Substitutions in a minibinder against an SRPBCC domain-containing protein

The target is an SRPBCC domain-containing protein.

Target sequence: MPTITAEIIINGKPEKVREHFLKLENHSNWNPFFTKVSMYKKKDATATEVQPGDRLEIEMKPEGWSSSTMMYPRVLANTVTEFVWKGDLIFSWIFSGTHSFVFMPQANDEGKIAYTRLVQSETFSGVLVPLLTWMGLFSSTEKSFHALNEALKEQVEQLE

Starting binder sequence: NPKIIALLIIIPILKIAARMLEKDDDEDEEEKEIKKKEFYSALNTAIAFLKEYIEEEKKEKKHN

This is the structural model for those sequences.
């Protein structure tokens, strides 16, 4: 099961980075990888944030691909430190990805939490993994992870 | 052609998936709807590959 990981240091506290990322409708404005993000048929009108079990509707455009594709992952976790979803292509045995964003606190020279180490990773499985590897999906995905991380860094740091 | 080889692998898998979706009477209707959307998204991606292949063939013939 291949895993792709990309990380970056962001000059902003973890809660600020996470808060910006979770403004789902804003992704179309800054995110080069997930060009549209929204809740798929909101189930709890009183909830102010996505909950584990919720579905997302995501338009994804991997680096170097001429077209985008739609996916409907299920949120597995949304805590102060991580946001995780799992997307299947119809059935998990065909193709599945577990995508995570970890907002790790990082201290400055004075010992105060002032930075975020953002770790974006995804683990893939299913019978299509060898074919998609051969077609260059994982190279495109790795580049897309780095592009997302840099764009989020710019978004958060320009608010200073 | 690598794109045609990929389609020859993907199409049988999509046929199996379609049969499994039709036979699963225990599946939640919302989950069936999502799987159908994922099926159509996979088809649209495959169609995009075909369109790119056709356009590449046209360009090569135009230069030859």
């Amino acid at each position: 099961m291949p895993t792709i990981t990309a990380e970056i240091i962001i000059n902003g506290k973890p809660e600020k980075v996470r808060e910006h990322f979770l403004k789902l409708e804003n992704h179309s404005n800054w995110n080069p990888f997930f060009t549209k993000v929204s809740m798929y048929k909101k189930k709890d009108a009183t909830a102010t944030e996505v909950q584990p079990g919720d579905r997302l509707e995501i338009e994804m455009k991997p680096e170097g691909w001429s077209s985008s594709t739609m996916m409907y992952p299920r949120v597995l976790a949304n805590t102060v430190t991580e946001f995780v979803w799992k997307g299947d292509l119809i059935f998990s045995w065909i193709f599945s990805g577990t995508h995570s964003f970890v907002f790790m606190p990082q201290a400055n020279d004075e010992g105060k939490i002032a930075y975020t180490r953002l770790v974006q990773s995804e683990t893939f499985s299913g019978v299509l993994v060898p074919l998609l590897t051969w077609m260059g999906l994982f190279s495109s995905t790795e580049k897309s992870f780095h592009a997302l991380n840099e764009a989020l860094k710019e978004q958060v740091e320009q608010l200073e | 052609n690598p794109k045609i080889i990929a389609l020859l692998i993907i199409i049988p898998i999509l046929k199996i998936a379609a049969r499994m979706l039709e036979k699963d009477d225990d599946e939640d209707e919302e989950e069936k709807e999502i799987k159908k959307k994922e099926f159509y998204s996979a088809l649209n991606t495959a169609i995009a590959f075909l369109k790119e292949y056709i356009e590449e063939e046209k360009k090569e013939k135009k230069h030859n």

All structures and binding effects described here are computed, and none has been measured.

The first step is K35M/A48H, both in the binder's second helix. K35 lies against the target's I90 and F91, while A48 only grazes the target's S67. Relative to the starting design, the variant is predicted to bind worse. M35 keeps the lysine's partners and H48 hydrogen-bonds to S67, but the binder's E52 loses its hydrogen bond to the neighboring target residue, S66. The histidine may merely trade one polar contact for another, though neither substitution can be blamed separately.

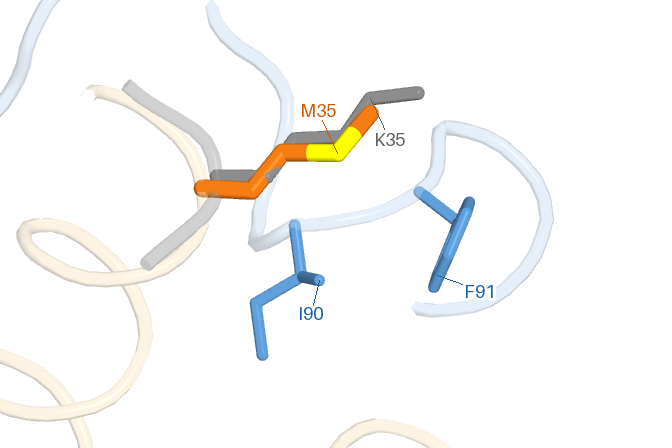
K35M beside the target's I90 and F91, with the old side chain gray, the new one orange and target residues blue. These views use one predicted model apiece and draw its polar contacts as dashes; a bond that most other predictions lack is treated as absent in the text.

Next the binder is changed by P2I/E30I/I34L. P2, at the start of the first helix, rests on the target's W134. In the second helix, E30 brushes the target's Y40, and I34 sits against Y40, R55 and Y72. The predicted result is impaired binding. I2 adds the target's M135, I30 meets its K41, and L34 keeps the same neighbors, but the salt bridge from the binder's E33 to K41 disappears. Replacing an acid with a hydrocarbon beside that lysine may be part of the cost.

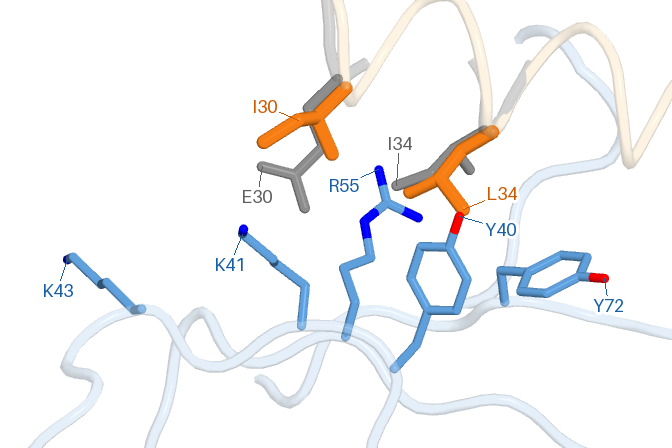
I34L and E30I with the target's Y40, K41, K43, R55 and Y72.

F39Y adds a hydroxyl to a second-helix ring that leans on the target's I90. According to the prediction, it makes the binder better at holding the target, and it is carried forward. Y39 still leans on I90, with no new hydrogen bond to the target. The first helix shifts its contacts: L7, I10 and L14 gain the target's M135, L128 and L89 respectively, while I13, I16 and L21 lose I94, W93 and I90. The benefit may come from this reseating.

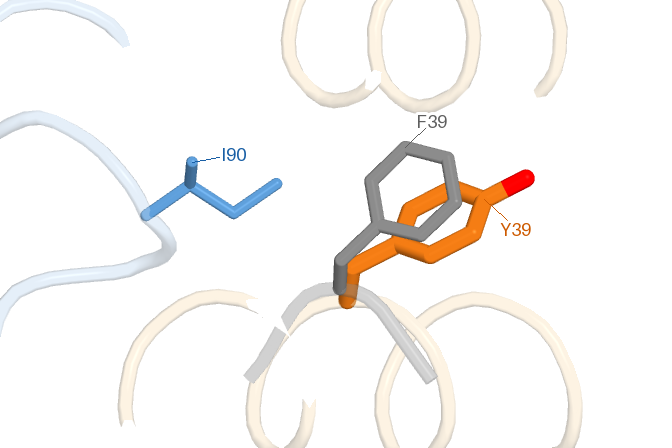
F39Y next to the target's I90.

K35R exchanges one positive side chain for another at a binder position that now touches only the target's I90. In terms of predicted binding, it leaves the design inferior to the running best. The arginine reaches F91 as well, but the first helix reverts to its earlier contacts, giving up those gained with Y39. That reversal could explain the loss.

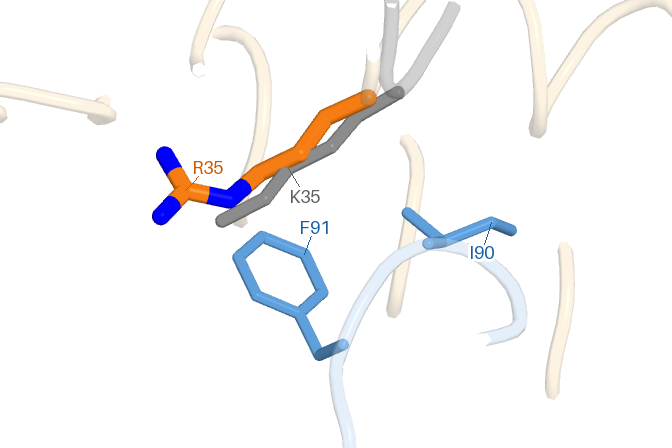
K35R with the target's I90 and F91.

P2M/I10V alters the first helix, where P2 touches the target's W134 and I10 lies on L128 and L131. This binder is predicted to be a weaker hit than the running best. M2 adds M135, but the shorter valine hardly reaches its two leucines, and the binder's L14 and A42 both leave the target's L89. Looser hydrophobic packing in this combination is a plausible cause.

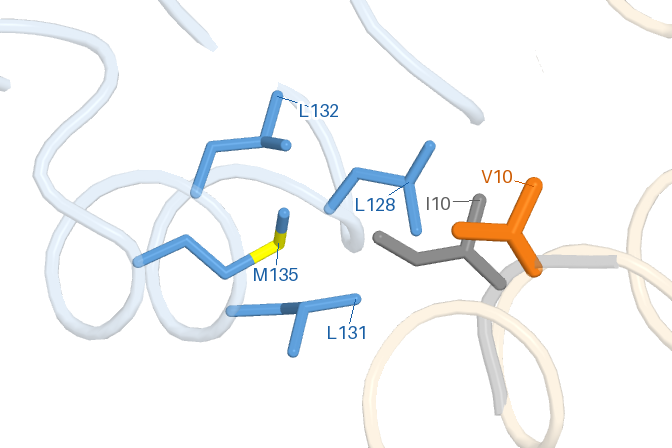
I10V among the target's L128, L131, L132 and M135.

D24S/E27I/K35R replaces the lysine against the target's I90 along with two acids in the binder's connecting loop, neither of which has a steady target contact. The variant is predicted to bind better, and it becomes the running best. S24 stays free, I27 settles on the target's F91, and R35 both touches I90 and hydrogen-bonds to its backbone. The binder's L21 also regains I90. Since K35R alone was unfavorable, the loop substitutions seem to matter, perhaps by covering F91 and letting the arginine sit differently. Their separate shares are unknown.

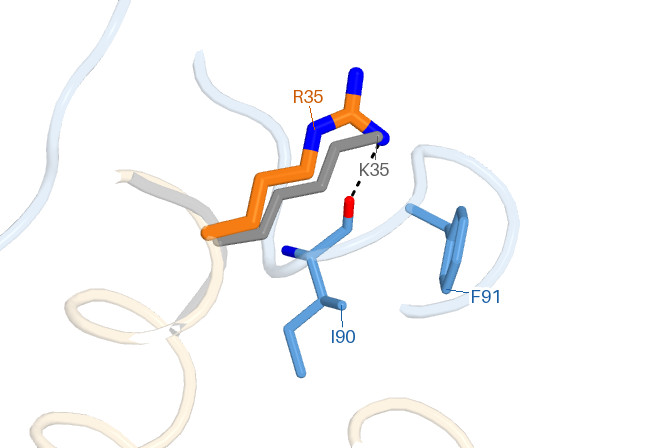
K35R, from the triple substitution, beside the target's I90 and F91.

The binder is then changed by E30D/E33K/I34V. E30 skims the target's K41, E33 now has no stable partner, and I34 lies on Y40, R55 and Y72. No net effect on binding is predicted, so the running best stands. D30 and K33 make no lasting contact, and valine keeps all of the isoleucine's partners. The two glutamates appear dispensable by this stage, which suggests the bridge to K41 is not essential.

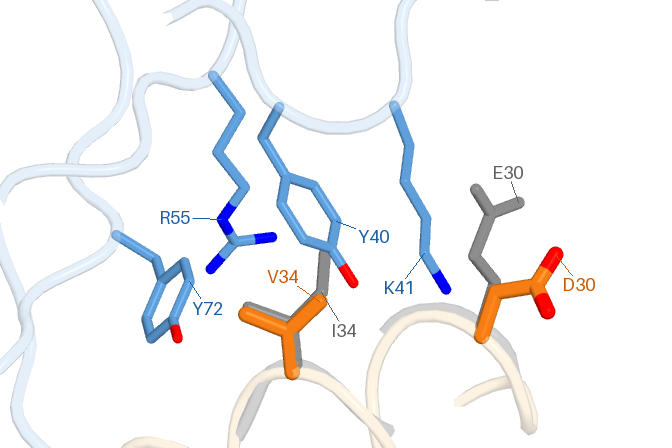
I34V and E30D with the target's Y40, K41, R55 and Y72.

I9L moves a branch point in a first-helix side chain that touches the target's L131. The prediction makes the binder no better or worse at holding the target, and the substitution is not kept. Leucine meets L131 too, so either aliphatic shape seems to serve.

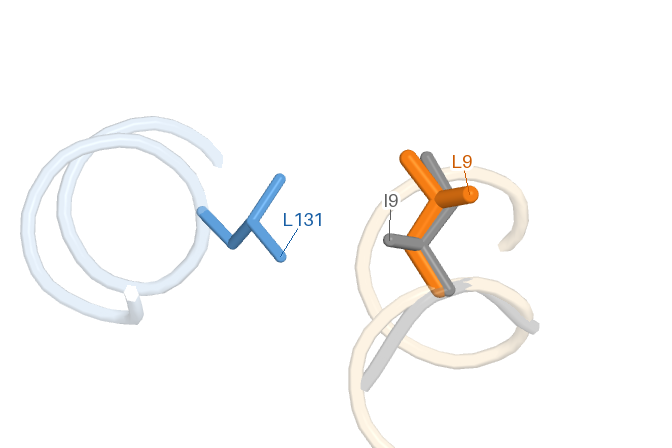
I9L against the target's L131.

Y53F removes a hydroxyl late in the second helix, where the tyrosine makes only glancing contact with the target's M135 and L137. Its predicted binding is on par with the running best, which stays. F53 still grazes M135, and the hydroxyl apparently contributes little in this setting.

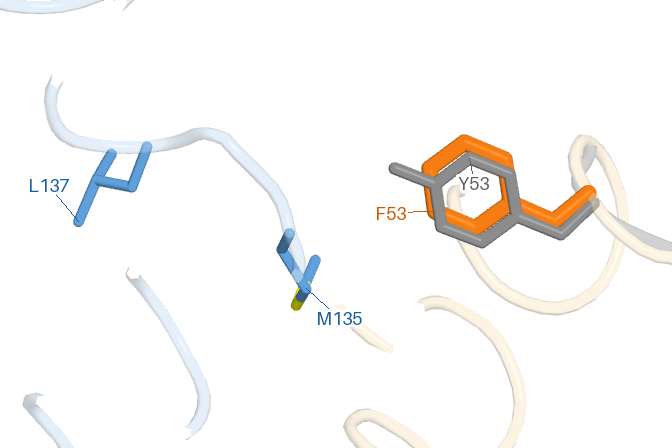
Y53F near the target's M135 and L137.

I34Q/R35Y/E38W changes a cluster in the second helix. I34 lies on the target's Y40, R55 and Y72, and R35 hydrogen-bonds to the I90 backbone. E38 bonds to that backbone too, pairs with R55 and rests on Y72. This binder is predicted to be a far weaker hit. Its position on the target is too uncertain for new contacts to be read. Two large rings may crowd the site while glutamine weakens a hydrophobic contact, but that is conjecture.

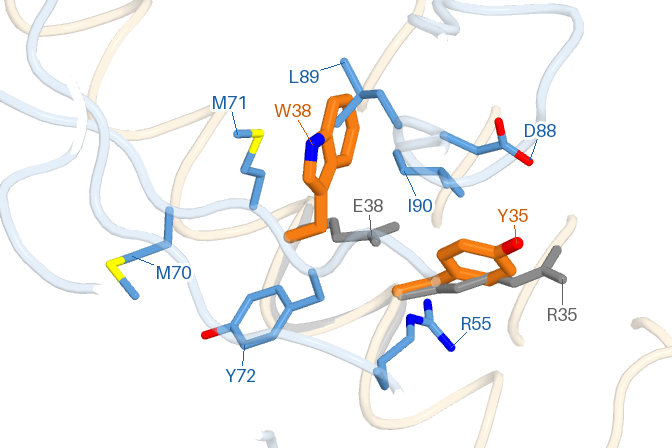
E38W and R35Y, laid onto the earlier design's pose, with the target's R55, M70, M71, Y72, D88, L89 and I90.

I10V now comes alone, shortening the binder side chain on the target's L128 and L131. Relative to the running best, it is expected to bind about the same, and it is not adopted. This time valine stays in contact with both leucines. The earlier loss with P2M/I10V therefore seems to depend on the pairing or on the rest of that design.

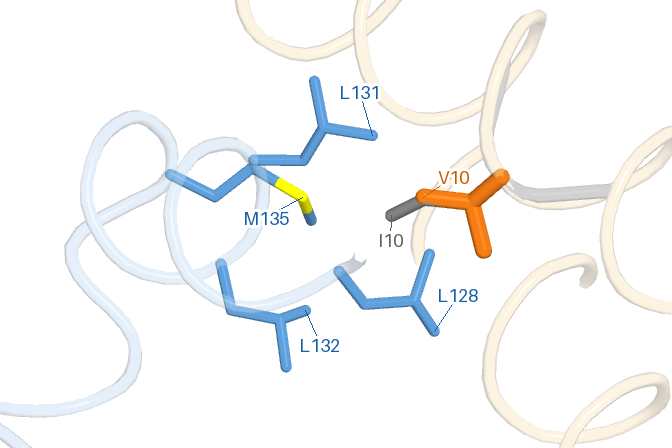
I10V with the target's L128, L131, L132 and M135.

E31R/E38L/E52D replaces three second-helix glutamates. E31 forms salt bridges with the target's R55 and R74, E38 engages R55, Y72 and the I90 backbone, and E52 hydrogen-bonds to S66. What follows in the model is severely impaired binding. D52 keeps its bond, but R31 finds no partner and L38 offers only nonpolar contact with Y72 and I90. Although the binder's E30 picks up R55, removing two acids and adding a positive charge near the target's arginines is likely to be costly.

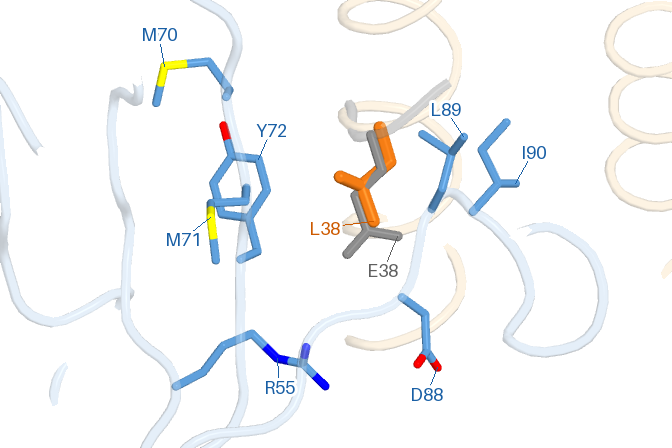
E38L with the target's R55, M70, M71, Y72, D88, L89 and I90.

L7I/Y53L involves binder residues on opposite helices: L7 touches the target's M135, and Y53 lightly brushes M135 and L137. By the prediction, the binder holds the target neither better nor worse, and the pair is set aside. I7 keeps M135 while L53 has no steady contact, suggesting that the ring at 53 is not needed here.

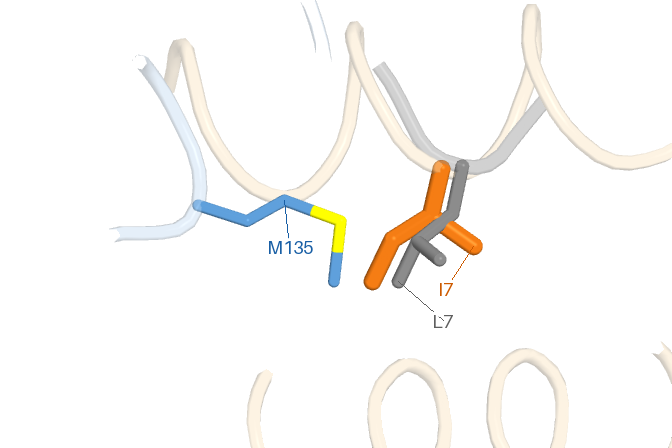
L7I beside the target's M135.

E30Q neutralizes a binder acid that just reaches the target's K41. The variant's modelled binding is on par with the running best, which is unchanged. Glutamine makes no persistent contact, consistent with a position at the margin of the interface.

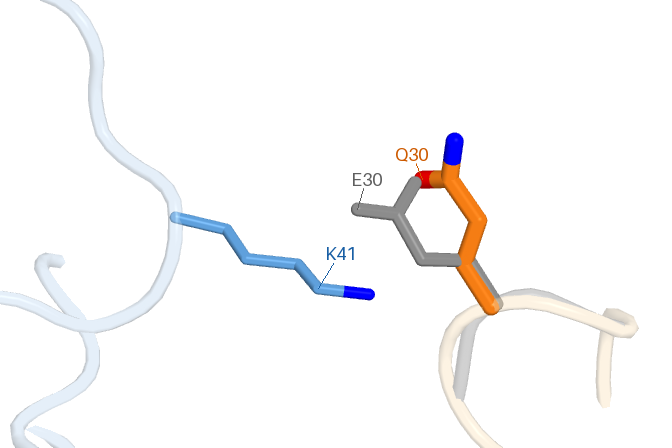
E30Q near the target's K41.

In P2M/K3F/Y39I, the original binder residues touch the target's W134, M135 and I90 respectively. The computed outcome is a much weaker hit than the running best. Each replacement keeps its partner, but the binder's I10 moves from L128 to M135, and A17 loses F91 and I94. The ring at 39 may help seat the first helix, which would fit the effect of F39Y, although the other two substitutions could contribute.

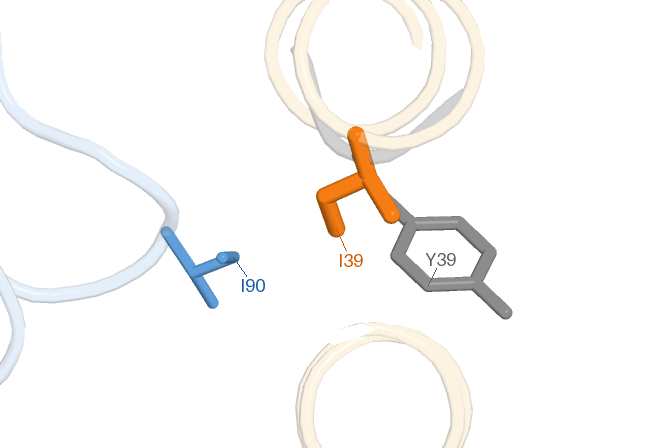
Y39I next to the target's I90.

L7A/F49K replaces two large hydrophobic binder residues: L7, on the target's M135, and F49, on W65 and L137. Relative to the running best, the variant is predicted to bind better, and the pair is carried forward. A7 scarcely reaches M135, while K49 lies along W65 and M135, as a lysine's hydrocarbon stem can. The binder's I10 gains L132, and T45 and Y53 form hydrogen bonds to the backbone of S68 and M135 respectively, though S41 loses its bond to T69. Less bulk may let both helices settle closer, but neither substitution is tested alone.

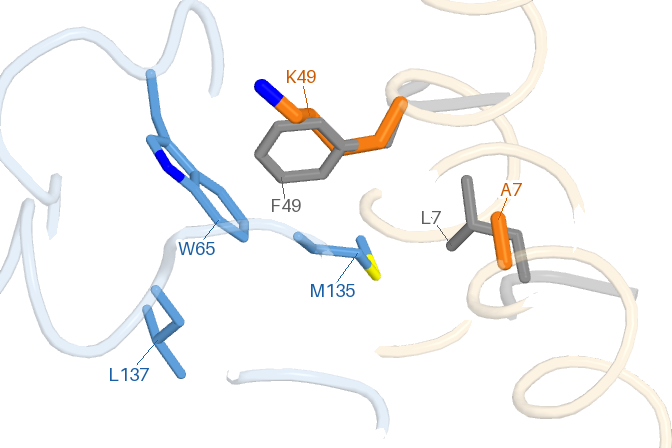
F49K and L7A with the target's W65, M135 and L137.

A17G removes a first-helix methyl group nestled among the target's I90, F91 and I94. The model shows no net effect on binding, and alanine stays. Glycine makes only faint contact with those residues, while the binder's I13 gains V127, which may compensate.

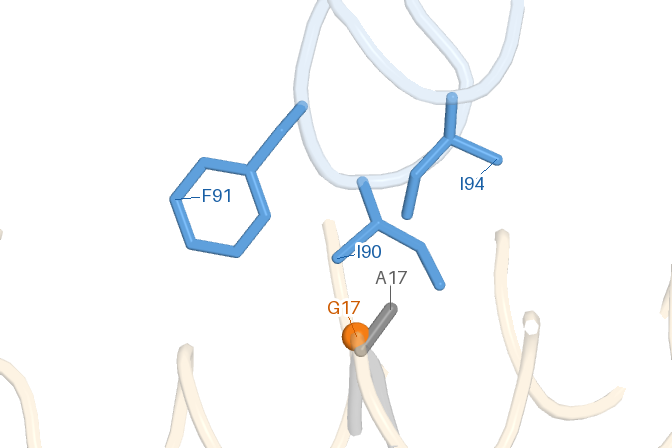
A17G among the target's I90, F91 and I94.

P2M/M20I/E31D replaces the binder residues that meet the target's W134, its F91 and W93, and its R55, in that order. According to the prediction, the binder holds the target about as well as before, so the running best remains. All three replacements keep their partners, although the binder's E38 loses its salt bridge to R55. The shorter acid at 31 may be enough for that arginine.

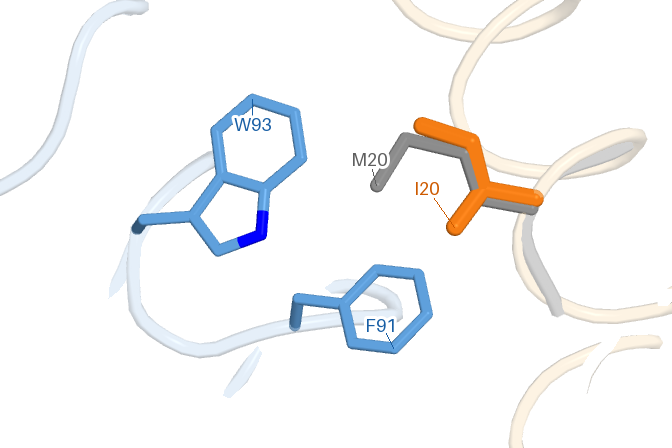
M20I against the target's F91 and W93.

M20I/E38M again replaces the binder methionine on the target's F91 and W93, along with the glutamate that engages R55, Y72 and the I90 backbone. Predicted binding is on par with the running best, and the pair is not kept. I20 retains only F91. M38 gives up the polar bonds but lies against Y72, L89 and I90, so flexible hydrophobic packing may make up for them. The large losses in the variants carrying E38W and E38L thus cannot simply be put down to the missing glutamate.

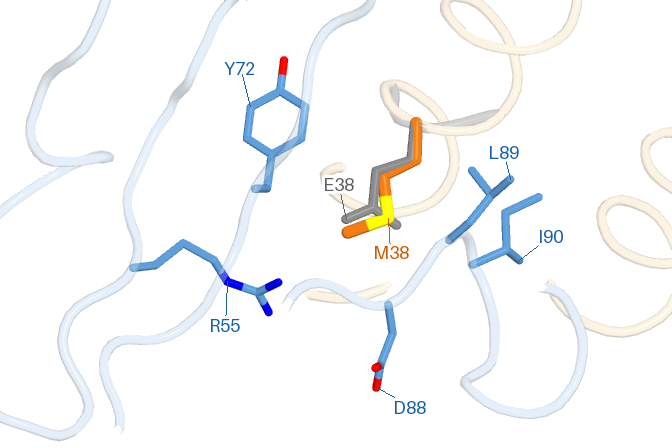
E38M with the target's R55, Y72, D88, L89 and I90.

The best design overall carries L7A/D24S/E27I/K35R/F39Y/F49K. It is predicted to bind far better than the start, with a confidently modelled interface.

Final binder sequence: NPKIIAALIIIPILKIAARMLEKSDDIDEEEKEIRKKEYYSALNTAIAKLKEYIEEEKKEKKHN

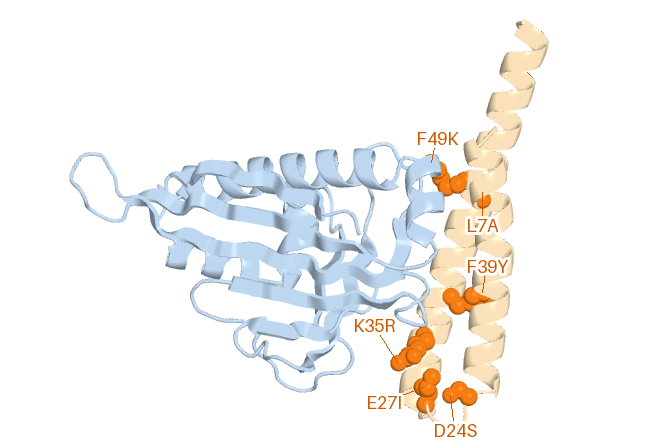
The final complex, target pale blue and binder pale orange, with side chains that differ from the start as orange spheres.

The predictions favor a binder that covers two hydrophobic areas of this target. The target's helical L128, L131, L132, W134 and M135 take small or aliphatic side chains from binder positions 2, 5, 6, 9, 10 and 13, with modest shape changes tolerated at 9 and 10. The target's L89, I90, F91, W93 and I94 take nonpolar residues at 14, 17, 20, 21 and 27. Beside I90, tyrosine is preferred at 39, and arginine at 35 is favored only alongside the loop substitutions.

Toward the target's Y40, R55 and Y72, the predictions favor an acid at binder position 31, a branched hydrophobic residue at 34, and glutamate or methionine at 38. Further along, S41 and T45 supply hydrogen bonds to the target's S68–M70 strand, and lysine at 49, paired with alanine at 7, suits W65 and M135. The largest predicted losses come from combinations that put bulky rings at 35 and 38, reverse the charge at 31 while removing the acid at 38, or drop the ring at 39 while altering the start of the first helix, so these are the changes to avoid.